# Interface mutations in a minibinder against a peptidase M23 domain-containing protein

The target is a peptidase M23 domain-containing protein from Enterobacteriaceae.

Target sequence: MNQRGVVLHHEHRIGYVIIRDEFGNHTVVKLLTGSDIERGDVIVGFLHGEGDQTFHNETQDVSLDVHIQGHGLSEDATIQMIQKAH

Starting binder sequence: MTEEERGFTDEEYVYIFAFLRVLRRARERGDAELREKARELLESVRRAPGISERAKEYFERKMREILR

In silico complex, binder last:
């Protein structure tokens, strides 16, 4: 089931993106291809899925390919995940 | 940013401006489904926990301005 979320942060060094959904849960993805995704972009996709997904950046009207690193996360968990990915 | 907008929480600010920007970009593109997209975003705002009635009313008002 597709959900909408808003990009809160794009960690360019490792290609991670944090997306907050309408219920306050967070999904962290790793970008599989180059993307101009920015904070404030609206993403549509199966945010609670696993593995490789294709999301739609509704703000820019483009697709993006990602690998889901985690979903249903608190904000603190996303920070820890990004720190550990180094 | 107007004085009206200063009273929103960070979460409200992010969602309200992000969703309005989607609609403005869709209007700029001439998206034939602009009104349907607006309806979907309004539903998302209305069901989102932690979004005040003031923020929902603000979104709906600005959405209607975009649709005119």

All structures and outcomes described here are computed, not measured.

## Helix 2 and the target's strands

Step 1 takes the starting binder as the baseline and changes Y to A at position 15, F to W at 19 and V to G at 22. Y15 lies against target V6, D21 and E22 and hydrogen-bonds to the backbone of target R20 to E22, while F19 and V22 meet target V42. Compared with the baseline, these mutations produce much looser predicted binding. No reliable complex emerges, plausibly because much of the nonpolar face of helix 2 is removed.

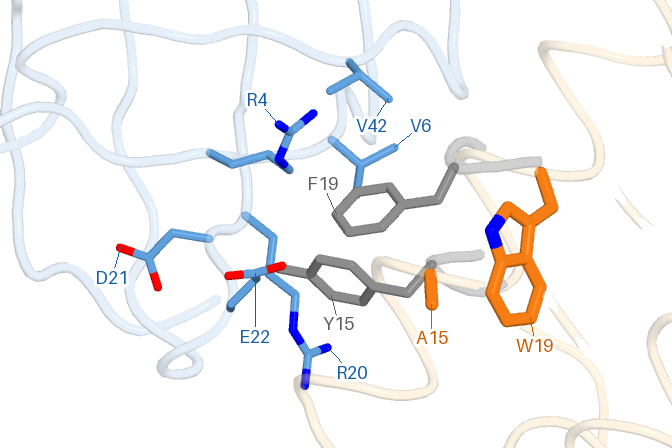
Y to A at position 15 and F to W at 19 near target V6, E22 and V42, with old side chains gray, new ones orange and target residues blue. In every panel, a dashed line is a polar contact in that particular model; the text counts only contacts that most of the models share.

Step 2 changes R to A at position 21 and R to K at 47, where the arginines form salt bridges with target D41 and E22, respectively. Per the model, this probably lowers affinity sharply, and the binder's placement becomes uncertain. Lysine retains a positive charge, so the alanine is the likelier cause.

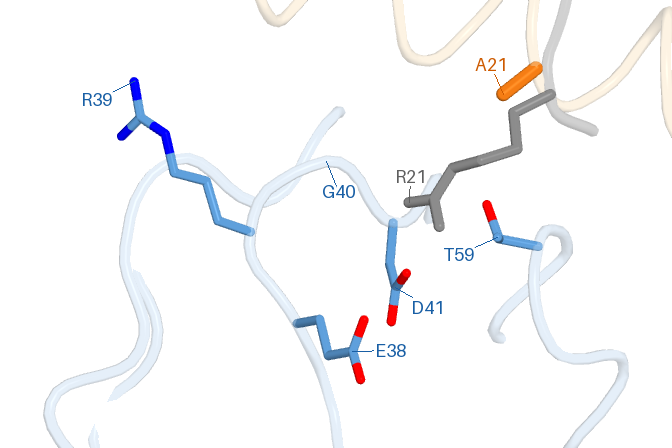
R to A at position 21, beside target G40, D41 and T59.

Step 3 changes A to E at position 18, which rests on target V6, and P to W at 49, which rests on target F23. As a result, much predicted affinity is lost. The complex cannot be modelled with confidence, and either larger side chain might obstruct the fit.

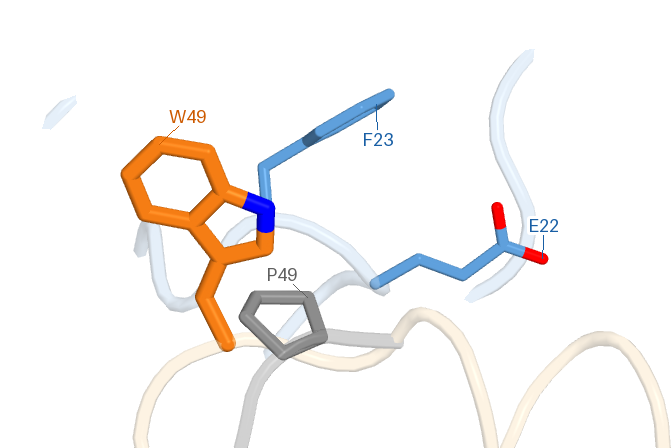
P to W at position 49, beside target E22 and F23.

Step 4 changes R to E at position 21 and R to G at 29, the respective partners of target D41 and D61. The pair is expected to lower affinity greatly. No dependable arrangement is found, but removing these salt bridges and placing an acid near target D41 would plausibly turn attraction into repulsion.

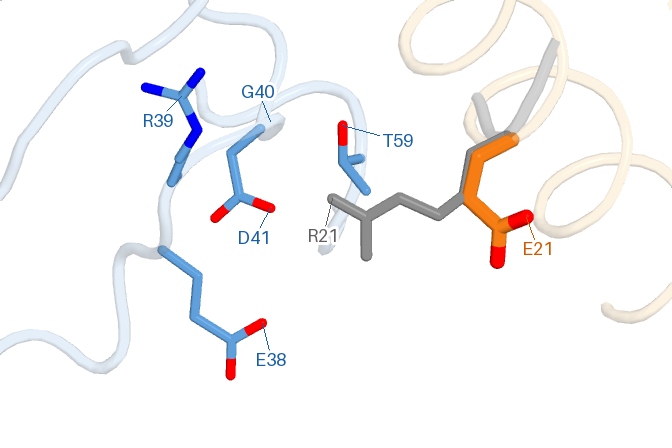
R to E at position 21, overlaid on the baseline pose near target G40, D41 and T59.

## The helical face and its charged rim

Step 5 changes E to D at position 11, A to V at 18 and E to D at 40. The glutamates pair with target R20 and R4, and the alanine touches target V6. Against the baseline, modelled binding is far looser, with no trustworthy geometry. The shorter acids may fall short of their partners, or valine may crowd the interface.

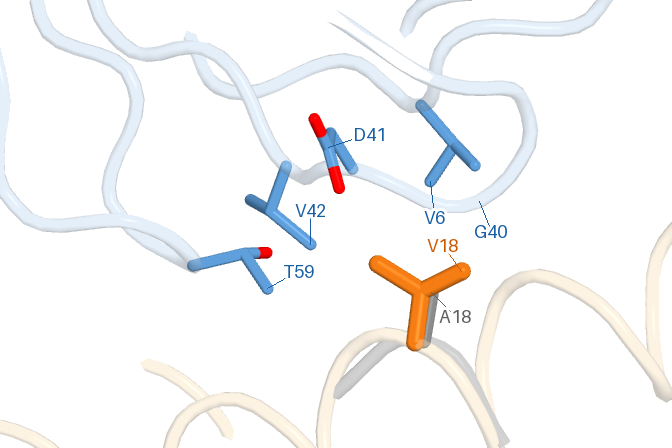
A to V at position 18, overlaid on the baseline pose near target V6, G40 and V42.

Step 6 changes R to I at position 21, V to I at 22 and R to E at 25. Each original residue touches target T59, and R21 also bonds to target D41 and the backbone of target G40. The model indicates that affinity probably falls steeply. New contacts cannot be assigned, although the loss of R21 recalls steps 2 and 4.

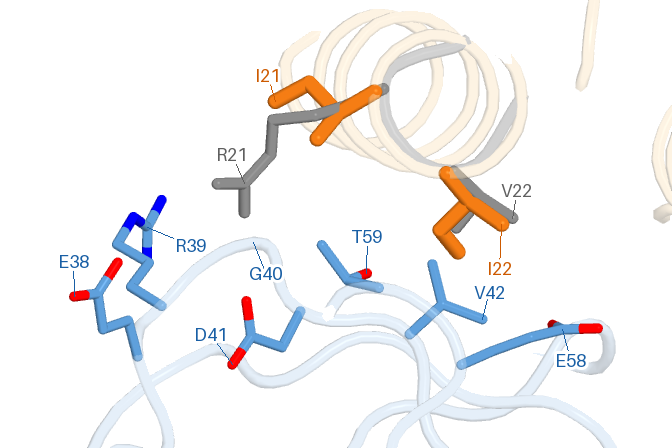
R to I at position 21 and V to I at 22, overlaid on the baseline pose near target D41, V42 and T59.

Step 7 changes A to L at position 18, A to S at 48 and P to W at 49. A18 and P49 contact target V6 and F23, while A48 only grazes target E22. A large loss of predicted affinity results, and the docking is unresolved. As in step 3, bulk at positions 18 and 49 is suspect, but their effects cannot be separated.

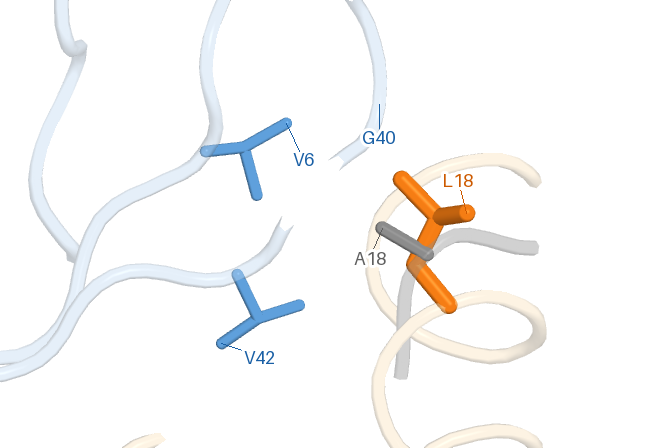
A to L at position 18, beside target V6, G40 and V42.

Step 8 changes R to P at position 25, E to R at 40 and A to G at 48. The original residues respectively touch target T59, pair with target R4 and brush target E22. These mutations are expected to reduce affinity severely. No credible complex forms, perhaps because proline disrupts helix 2 or the new arginine repels target R4.

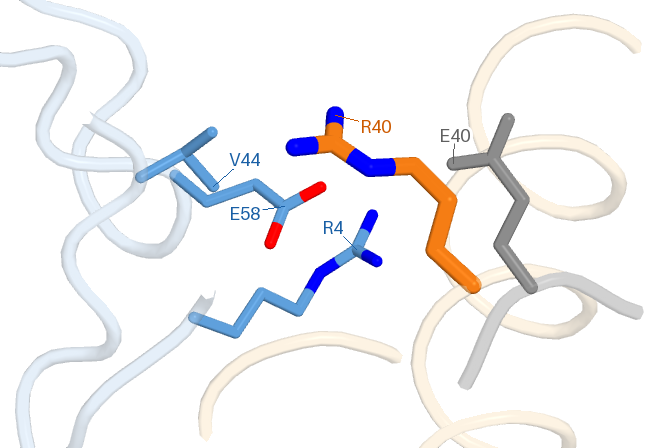
E to R at position 40, overlaid on the baseline pose near target R4, V44 and E58.

Step 9 changes A to G at position 18, against target V6, and S to R at 44, which hydrogen-bonds to target E22. Relative to the baseline, the pair produces much weaker computed binding and no settled orientation. Arginine may be too large for the serine's site, and the contribution of glycine cannot be judged separately.

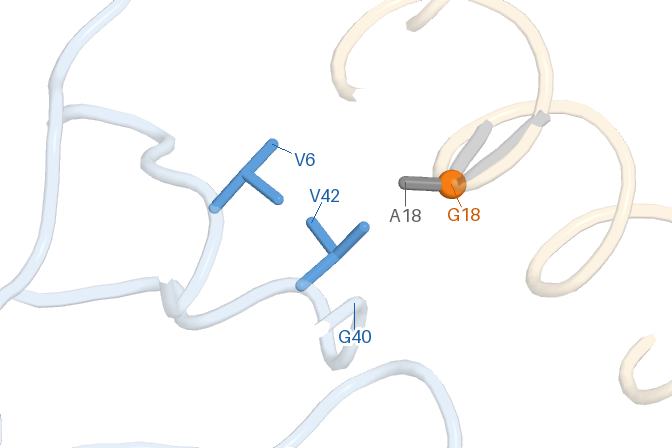
A to G at position 18, overlaid on the baseline pose near target V6, G40 and V42.

Step 10 changes R to L at position 21, the partner of target D41, and P to W at 49, the neighbor of target F23. According to the model, affinity probably drops a long way. The resulting structure is unreliable, but leucine cannot supply the arginine's charge or side-chain hydrogen bonds, which may contribute.

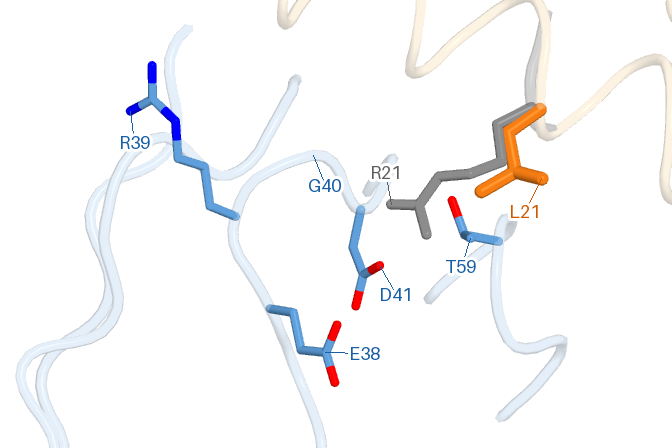
R to L at position 21, beside target G40, D41 and T59.

## The patch around target V6 and V42

Step 11 changes F to W at position 19, R to Y at 21 and V to W at 22. F19 and V22 cover target V42, next to the bridge from R21 to target D41. In consequence, predicted affinity is largely lost. The binder finds no clear seat, possibly because the large rings hold its helix away from the target's strands.

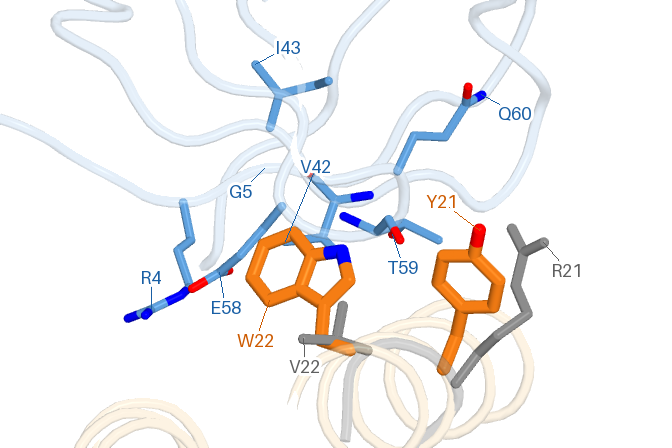
V to W at position 22 and R to Y at 21, overlaid on the baseline pose near target V42, E58 and T59.

Step 12 changes A to D at position 18, V to Y at 22 and S to H at 44, whose contacts include target V6, V42 and E22, respectively. The combination is expected to lower affinity drastically. Its contacts remain undetermined, though a charge against a nonpolar patch and added bulk are both plausible penalties.

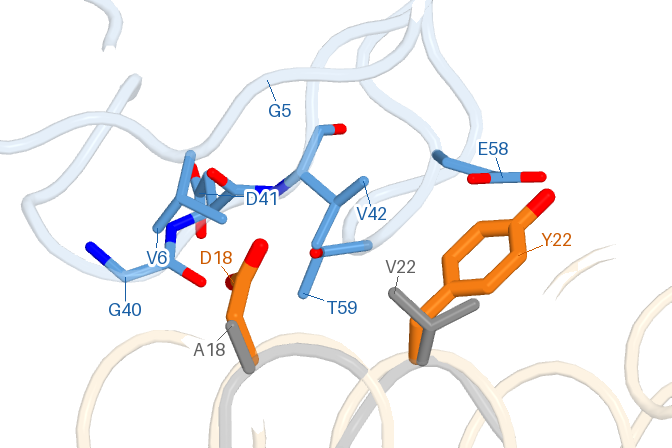
A to D at position 18 and V to Y at 22, overlaid on the baseline pose near target V6, D41 and V42.

Step 13 changes Y to R at position 15 and V to T at 22. The tyrosine spans target V6, D21 and E22, and the valine meets target V42, E58 and T59. Predicted binding is far looser than the baseline's, without a convincing bound structure. Both replacements are more polar, which may suit the target's valines poorly.

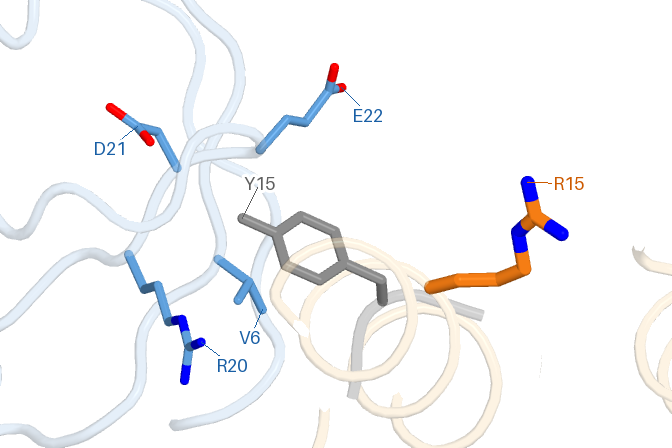
Y to R at position 15, beside target V6, R20, D21 and E22.

Step 14 changes Y to H at position 15, which touches target V6 and bonds to the target's backbone, and R to T at 25, which touches target T59. Per the model, this probably cuts affinity heavily. The interface is too uncertain to read, but histidine may be too short to reproduce the tyrosine's contacts. The starting design remains the baseline.

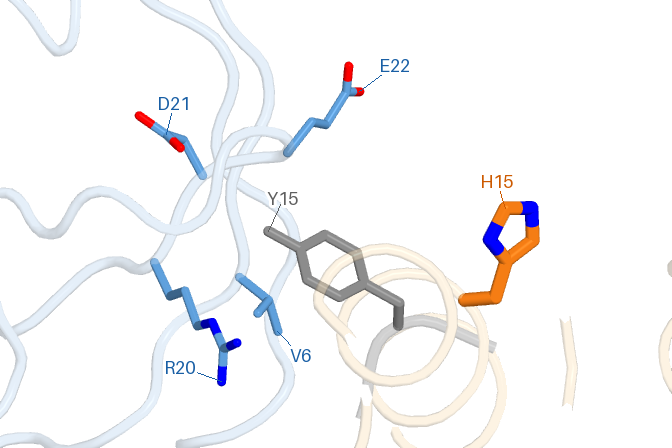
Y to H at position 15, beside target V6, R20, D21 and E22.

## Helix 3 and the adjoining loop

Step 15 changes V to W at position 14, E to L at 40 and R to H at 47. V14 lies on target V6 and L8, while E40 and R47 form salt bridges with target R4 and E22. As a result, predicted affinity is lost, and the mutations are discarded. W14 contacts target V6, R39 and G40, and binder F19 gains contact with target R4. However, L40 only skims target R4 and H47 has no stable partner, so the lost salt bridges probably outweigh the new packing.

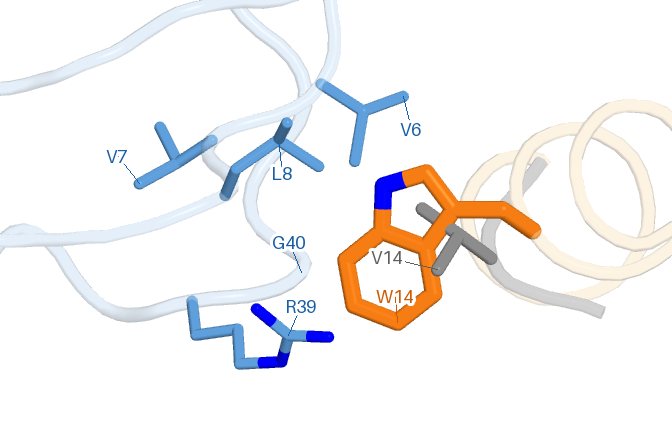
V to W at position 14, beside target V6, L8, R39 and G40.

Step 16 changes E to K at position 33, L to Y at 41 and P to E at 49. E33 has no lasting target contact, L41 touches target R4, and P49 touches target F23. These mutations are expected to raise affinity, and all three enter the baseline.

K33 makes no lasting contact either. Y41 retains target R4 and adds packing and a hydrogen bond with target E58. E49 retains target F23, and its backbone now hydrogen-bonds to target R20 and to the backbone of target E22. Proline lacks an amide hydrogen and restricts the chain, so replacing it plausibly lets the loop pair with the target, though no mutation is isolated here. Elsewhere, binder E11 gains contact with target L8 and a hydrogen bond to target H26, while approaching the like-charged target E75. Binder V14 loses target V6, and Y15 loses its bonds to the backbone of target R20 and D21.

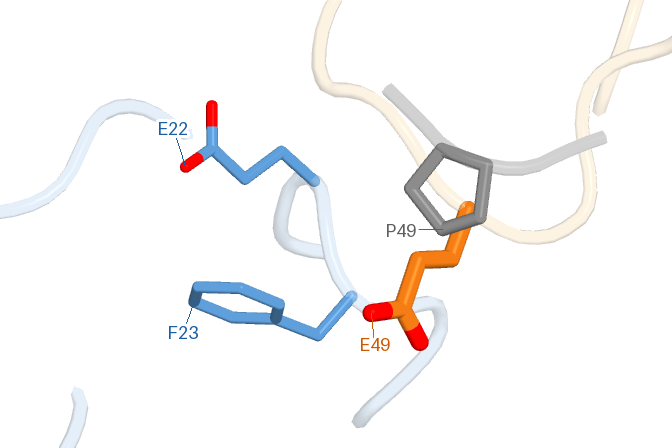
P to E at position 49, beside target E22 and F23.

Step 17 changes A to G at position 18, now resting on target V6 and G40, and E to V at 49, which engages target R20, E22 and F23. Compared with the baseline, the pair produces tighter predicted binding and is carried forward. G18 only brushes target V6, G40 and V42, and V49 keeps the glutamate's contacts, so the contacts do not explain the gain. Valine may suit target F23 better while removing a negative charge near target E22. Glycine is evidently tolerated here, which suggests that step 9 suffered from the arginine at 44 or from its different background.

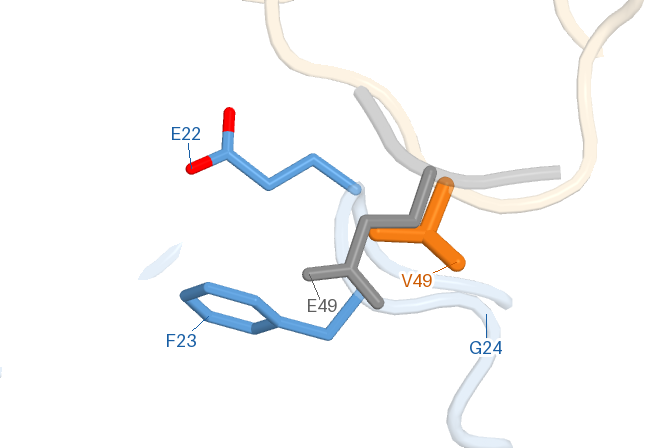
E to V at position 49, beside target E22, F23 and G24.

Step 18 changes Y to V at position 15, R to N at 25 and V to R at 49. In this baseline Y15 lies on target V6, R25 scarcely reaches target T59, and V49 engages target R20, E22 and F23. The model suggests that affinity probably declines, so the baseline stands. The new residues keep these contacts. Binder E11, K37 and S44 gain interactions with target R20, E58 and R4, respectively, while binder V14 and I51 lose their packing against target L8 and R20. That lost packing may matter, but the contacts give no clear explanation.

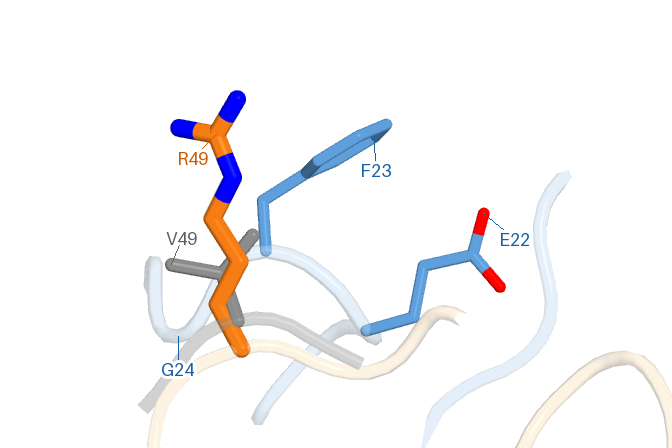
V to R at position 49, beside target E22, F23 and G24.

## The interface as a whole

The best design comes from step 17 and is predicted to bind far better than the start, with a confidently modelled interface. It carries A to G at position 18, E to K at 33, L to Y at 41 and P to V at 49.

Final binder sequence: MTEEERGFTDEEYVYIFGFLRVLRRARERGDAKLREKAREYLESVRRAVGISERAKEYFERKMREILR

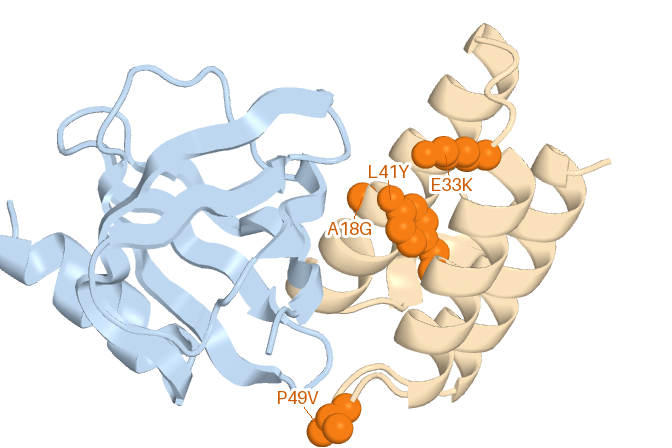
The whole final complex, with the target pale blue, the binder pale orange and side chains that differ from the start as orange spheres.

The predictions favor a nonpolar face on helix 2, with binder V14, Y15, F19 and V22 covering target L8, V6 and V42, and with alanine or glycine at position 18. Around this face they favor complementary charges: binder D10, E11 and E40 pair with target R39, R20 and R4, and binder R21 and R47 with target D41 and E22. The preferred designs also have a tyrosine at 41 that reaches target R4 and E58, and a residue at 49, valine in the best case, that lies against target F23 while its backbone bonds to target R20 and E22.

The predictions disfavor designs that replace binder Y15, R21, V22 or E40, enlarge position 18 beyond alanine, or place tryptophan at 19 or 49. Because every step combines mutations, these cautions rest on recurring patterns rather than on the isolated effect of any one residue.